Mutating a minibinder against a DUF3806 protein

The target is a DUF3806 domain-containing protein from Acidobacteriota.

Target sequence: MSDVRKRLESASFPDLGAMMEGYAQGAVETAQRDFRQTLDNSPDSVDVLDEILVMVGESPDRDLDYEVRLWGSYLGEIIRLRYAGSWEMTQYPGGTVAVPAVNVRGSRLFPLMKVYRRLTAGEEEDLRSFYNMVTERLGRPAQVN

Starting minibinder: DLEGIDLKGMSRDNLQMLLFRMVLSAMQKIEDNKDLSDEEKKELKQKFEEKIQEEYEKHLGDSSAADISIESLINFIVAVARIARAILEAQ

Every structure and binding outcome here is a prediction from a computer model, and none has been measured.

The first step makes two mutations in the binder's loops, Gly4Glu and Ala65Val, where neither original residue has a lasting contact. The variant is predicted to keep about the affinity of the starting design, which remains the parent, the best design so far on which each step builds. Val65 only grazes target Gln91, Thr96 and Ala98, while binder Ile52 settles against Thr96, apparently to little effect.

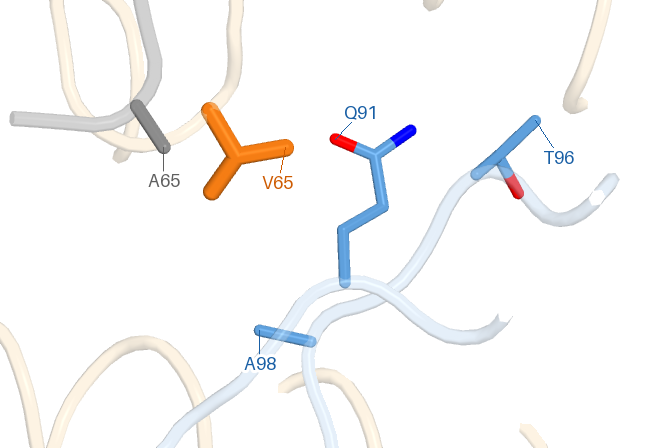
Ala65Val near target Gln91, Thr96 and Ala98, with the old side chain gray, the new one orange and target residues blue. The close-ups each come from a single predicted structure, whose polar contacts are dashed; the text follows the consensus of the predictions, so the two can differ.

Step 2 combines Asn14His, Met17Gly, Phe20Met and Leu24Lys. Binder Asn14 grazes target Met19, Met17 rests on target Pro100, Phe20 nestles among target Val99, Pro100, Leu112 and Met113, and Leu24 meets target Val68 and Tyr116. This form is predicted to perform far worse than the parent. The binder docks differently, with Met20 near target Tyr92 and Arg117 and Lys24 hydrogen bonding to target Thr120. Stripping hydrophobic surface from helix 1 probably unseats it.

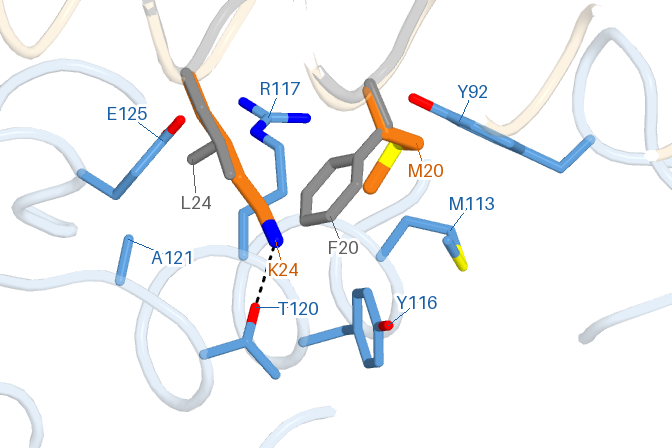
Phe20Met and Leu24Lys near target Tyr92, Met113, Tyr116, Arg117 and Thr120, with the old binder laid onto the new pose.

Step 3 makes Asn14Val, Leu19Gln, Leu24Trp and Met27Leu. The binder's leucines cover target Val97, Val68 and Tyr116, while Asn14 and Met27 make glancing contacts. With these mutations in place, the target is expected to be engaged far worse than by the parent. No reliable complex emerges, so the cause is unclear, though tryptophan may be too bulky here.

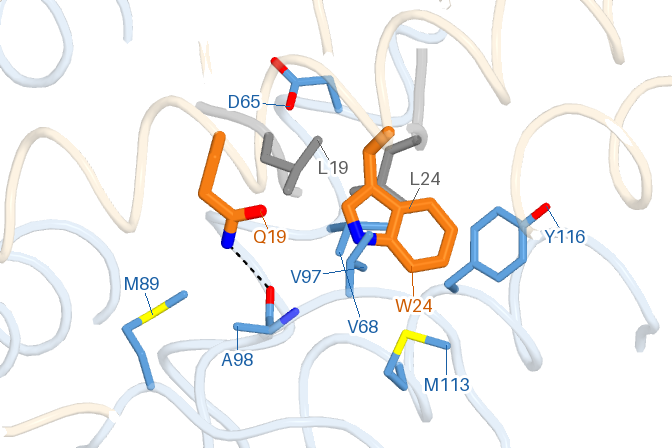
Leu24Trp and Leu19Gln with target Val68, Val97 and Tyr116.

Step 4 pairs Gln16Lys with Ile52Leu. Binder Gln16 lies against target Met89 and Ala98, and Ile52, on helix 2, brushes target Thr96 and Val97. Predicted affinity stays about level, and the parent is kept. Lys16 holds the same partners and Leu52 still brushes Thr96. Lysine's carbon chain can probably pack much as glutamine does.

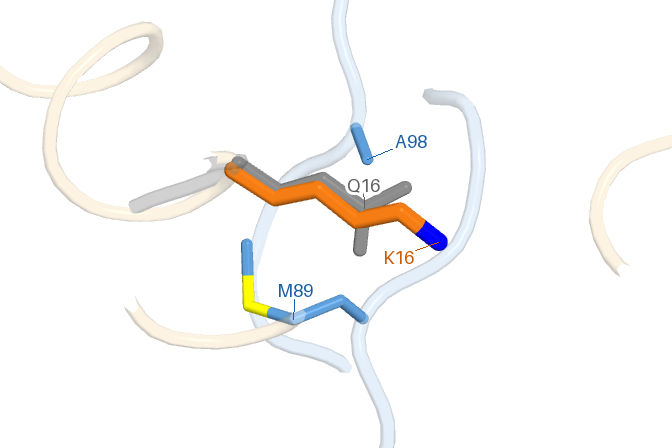
Gln16Lys beside target Met89 and Ala98.

Step 5 tries Gln28Phe and Tyr56Phe. Binder Gln28 hydrogen bonds to the backbone of target Arg62 and Leu64, and Tyr56 to target Gln91. In the model, this form performs far worse than the parent. Phe28 finds new packing, including target Val68 and Tyr116, but neither phenylalanine can make the old hydrogen bonds, a loss that likely outweighs the gain.

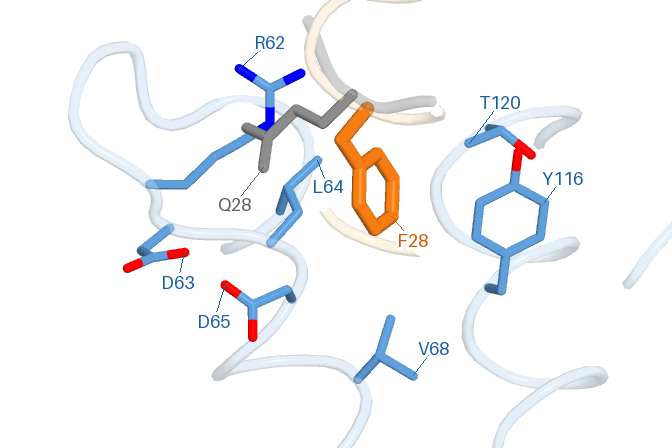
Gln28Phe among target Arg62, Leu64, Val68 and Tyr116.

Step 6 brings Asp13Tyr, Gln16Phe, Leu24Asn and Asp32Trp. Binder Asp13 and Gln16 touch target Met89, Leu24 covers target Val68 and Tyr116, and Asp32 forms a salt bridge with target Arg62. Predicted engagement is far weaker than the parent's, and the binder cannot be placed with confidence. Giving up both a hydrophobic contact and a charge pair is a plausible cause.

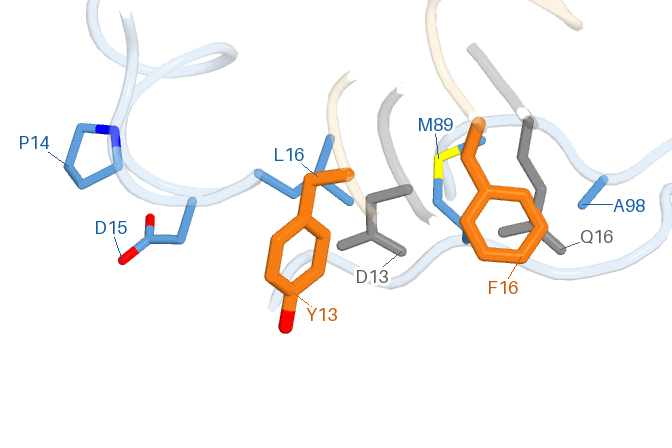
Asp13Tyr and Gln16Phe with target Leu16, Met89 and Ala98.

Step 7 makes Ile52Leu, Tyr56Arg, Ile83Ala and Gln91Met. Binder Ile52 brushes target Thr96, Tyr56 touches it and bonds to target Gln91, and the binder's own Ile83 and Gln91 have no regular partner. The variant is predicted to gain affinity and becomes the parent, carrying all four mutations forward. Leu52 now rests on Thr96, while Arg56 keeps the bond to target Gln91 and adds one to the Thr96 backbone. Arginine's reach and hydrogen bond donors may suit this target loop, although no variant tests it alone.

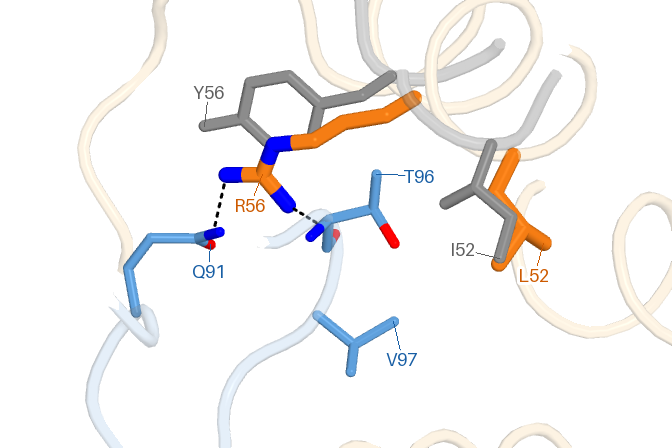
Tyr56Arg and Ile52Leu beside target Gln91, Thr96 and Val97.

Step 8 introduces Leu19Phe and Met27Trp, where the old residues lean on target Val97 and skim target Tyr116, respectively. This form is expected to perform worse than its new parent. Phe19 keeps Val97, and Trp27 lies against target Met113 and Tyr116, so the contacts do not explain the decline.

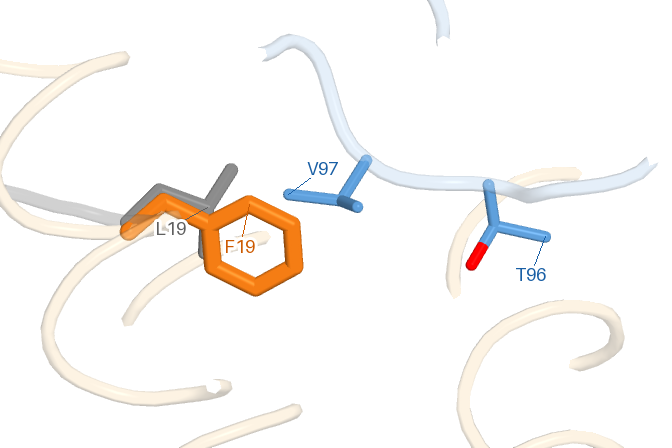
Leu19Phe next to target Thr96 and Val97.

Step 9 combines Arg21Gln, Leu52Val, Ser64Pro and Arg82Lys. Binder Arg21 forms a salt bridge with target Asp65, close to the like-charged target Arg69. Leu52 touches target Thr96, and the other two lack stable contacts. With these in place, modelled engagement is far worse. Gln21 retains only Arg69, and other contacts along the binder shift. The lost salt bridge may matter more than any relief from repulsion.

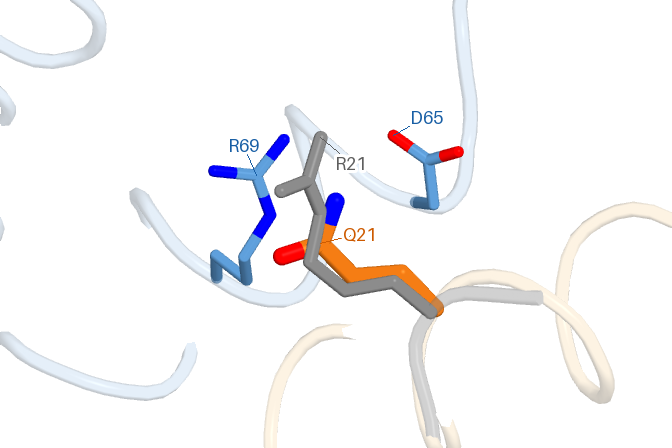
Arg21Gln with target Asp65 and Arg69.

Step 10 makes Asp13Glu, Gln16Arg, Gln28Arg and Leu52Phe. The first two original residues touch target Met89, Gln28 bonds to the target backbone, and Leu52 meets target Thr96. The variant is predicted to lose a great deal of affinity. Arg28 reaches target Tyr116 and Thr120 without the backbone bonds, and binder Asp32 loses its salt bridge, suggesting that this end of helix 1 has slipped.

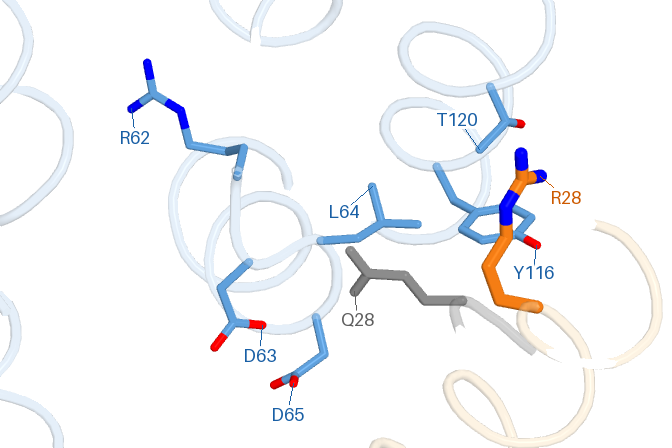
Gln28Arg among target Arg62, Leu64, Tyr116 and Thr120.

Step 11 tries Phe20Val, Ser25Met, Asp32His and Glu49Leu. Binder Phe20 fills the hydrophobic patch around target Val99, Asp32 pairs with target Arg62, and Ser25 and Glu49 skim target Asp65 and Thr96. This form performs worse than the parent in the prediction. Val20 reaches only Val99 and His32 loses the salt bridge, for which Met25's new packing against Asp65 apparently cannot compensate.

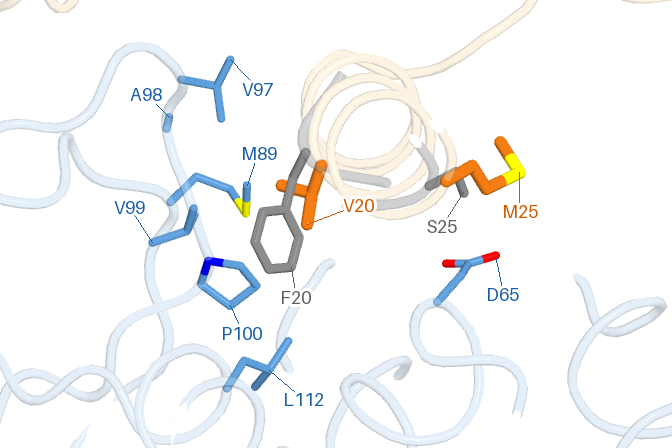
Phe20Val and Ser25Met with target Asp65, Val99, Pro100 and Leu112.

Step 12 pairs Leu24Asp with Arg56Thr. Binder Leu24 sits against target Asp65, Val68 and Tyr116, and Arg56 bonds to target Gln91 and Thr96. The target is expected to be engaged far worse, and no dependable arrangement is found. Aspartate would put a negative charge on hydrophobic surface beside Asp65, and threonine probably lacks arginine's reach.

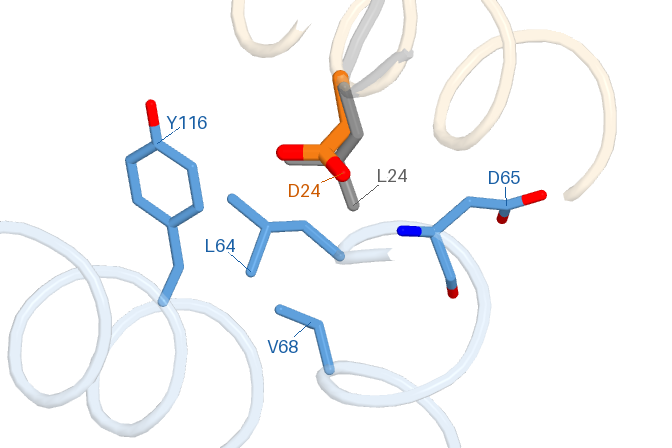
Leu24Asp laid onto the parent's pose, near target Asp65, Val68 and Tyr116.

Step 13 brings Phe20Tyr, Gln53Glu, Arg56Ala and Phe76Tyr. Binder Phe20 occupies its hydrophobic patch, Gln53 and Arg56 touch target Thr96, and Phe76, on helix 3, meets target Val97. Computed affinity falls far below the parent's. Tyr20 keeps the patch contacts, but Ala56 lets go, Glu53 and Tyr76 only graze the target, and binder Gln28 loses its bond to target Arg62. Several losses probably add up.

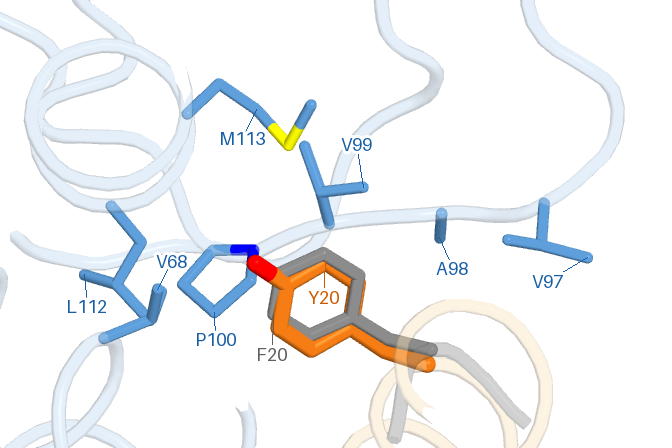
Phe20Tyr among target Val99, Pro100, Leu112 and Met113.

Step 14 makes Asp13Phe, Asn14Val, Gln16Ile and Leu24His. Binder Asp13 and Gln16 rest on target Met89, Asn14 skims target Met19, and Leu24 covers target Val68 and Tyr116. This form is predicted to perform far worse. There is no trustworthy structure to explain why, though a polar ring may be a poor substitute for leucine.

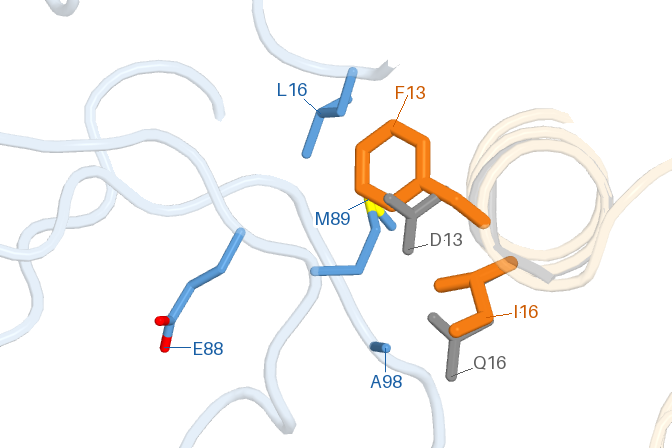
Asp13Phe and Gln16Ile laid onto the parent's pose, near target Leu16, Met89 and Ala98.

Step 15 combines Leu24Met, Gln28Asn, Glu49Arg and Arg56Trp. Binder Leu24 and Gln28 hold the region around target Leu64 and Val68, Glu49 skims target Thr96, and Arg56 bonds to Thr96 and target Gln91. With these in place, predicted engagement is far worse. Met24 keeps only target Tyr116, Arg49 has no lasting partner, and neither Asn28 nor Trp56 retains the hydrogen bonds. Asparagine, a carbon shorter than glutamine, may fall short of the target backbone.

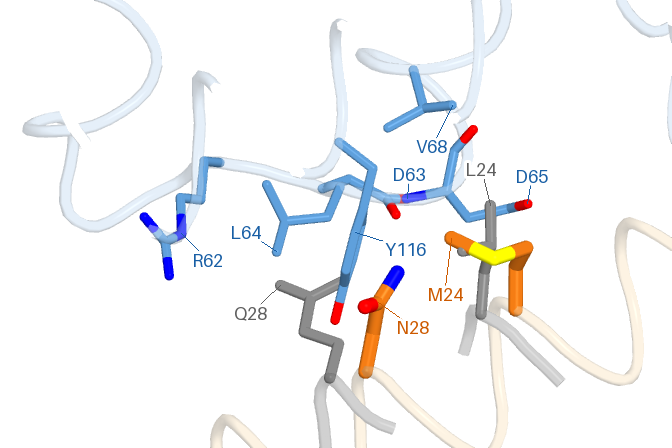
Gln28Asn and Leu24Met with target Arg62, Leu64, Val68 and Tyr116.

Step 16 makes just Phe20Tyr and Phe76Tyr, adding hydroxyls to the rings on the target's Val99 patch and on target Val97. The variant is predicted to suffer a large loss of affinity. Tyr76 gains a bond to the backbone of target Thr96, but Tyr20 loses target Met113 and binder Gln28 loses its bond to target Arg62. Burying a hydroxyl among nonpolar side chains is likely costly, though either ring could be responsible.

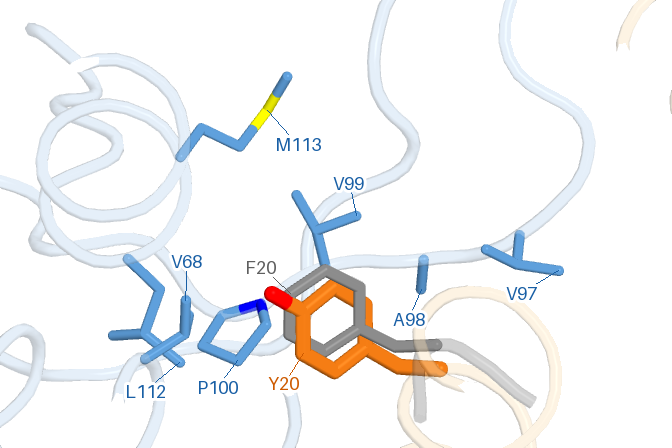
Phe20Tyr with target Val68, Val99, Pro100, Leu112 and Met113.

Step 17 tries Met17Glu, Arg21Phe, Gln28Arg and Arg56Leu. Binder Met17 lies against target Met19 and Pro100, Arg21 pairs with target Asp65, and Gln28 and Arg56 supply hydrogen bonds. This form is expected to perform far worse, and its placement is uncertain. Disrupting so many polar links while putting a charge on nonpolar surface could account for that.

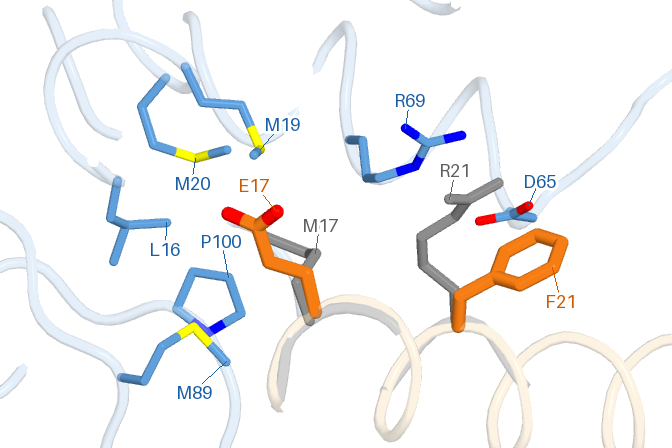
Met17Glu and Arg21Phe laid onto the parent's pose, near target Met19, Asp65, Arg69 and Pro100.

Step 18 brings Met17Phe, Phe20Leu, Arg21Ala and Ser25Ala. Binder Met17 and Phe20 share target Pro100, while Arg21 pairs with target Asp65 and Ser25 brushes it. The target is engaged far worse in the model, which yields no convincing complex. Reshaping the hydrophobic center while deleting its neighboring salt bridge is the likely problem.

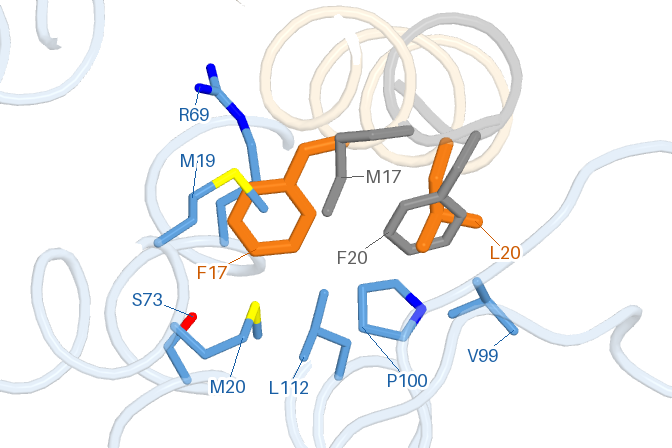
Met17Phe and Phe20Leu with target Met19, Val99, Pro100 and Leu112.

Step 19 pairs Leu19Ala with Leu60Tyr. Binder Leu19 leans on target Val97, and Leu60, on helix 2, has no regular partner. The variant is predicted to gain affinity and becomes the parent. Ala19 just brushes Val97, while binder Phe20 and Val23 now close against it. Tyr60 skims target Gln91 and Ala98, and binder Arg56 gives up its bond to the backbone of target Thr96. A smaller residue at 19 may let helix 1 sit closer, but the two mutations are not tested separately.

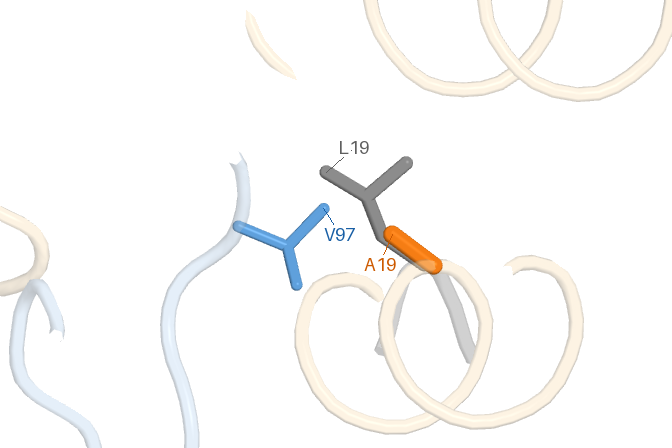
Leu19Ala beside target Val97.

The best design overall is this one, carrying Leu19Ala, Ile52Leu, Tyr56Arg, Leu60Tyr, Ile83Ala and Gln91Met. It is predicted to bind better than the start, and its interface is modelled with confidence.

Final sequence: DLEGIDLKGMSRDNLQMLAFRMVLSAMQKIEDNKDLSDEEKKELKQKFEEKLQEEREKHYGDSSAADISIESLINFIVAVARAARAILEAM

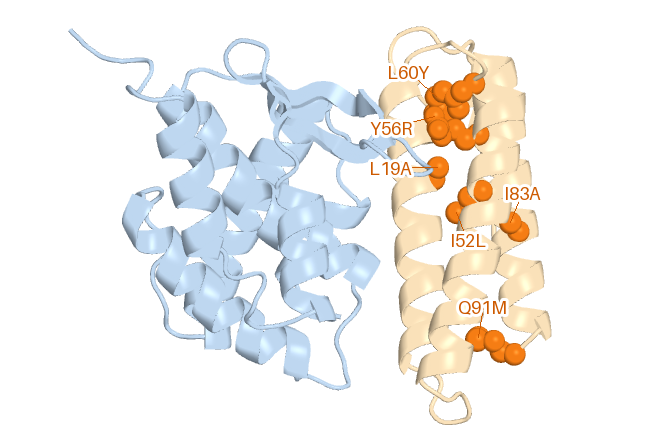
The final complex, with the target pale blue, the binder pale orange and side chains that differ from the start as orange spheres.

Because every step changes several residues, lessons about single positions are inferences. The predictions favor a hydrophobic center on binder helix 1: methionine at 17 against target Pro100, phenylalanine at 20 among target Val99, Pro100, Leu112 and Met113, and leucine at 24 against target Val68 and Tyr116. Around target Val97, they favor a small residue at binder position 19, with Val23 and Phe76 providing the packing alongside Phe20.

Around that center, they favor polar side chains of the right length and charge. Binder Arg21 pairs with target Asp65, Asp32 with target Arg62, and Gln28 bonds to the backbone of target Arg62 and Leu64. On binder helix 2, Leu52 and Arg56 hold target Thr96, with the arginine bonding to the backbone of target Gly95 in the final model.

The predictions tolerate lysine at binder position 16 and the loop mutations tried at 4 and 65. They disfavor every variant that replaces Phe20, Arg21, Leu24, Gln28 or Asp32, even with a close relative. The things to avoid are polar groups in the hydrophobic center, extra bulk at 19 and 27 together, and trading hydrogen bonds or salt bridges for larger nonpolar side chains.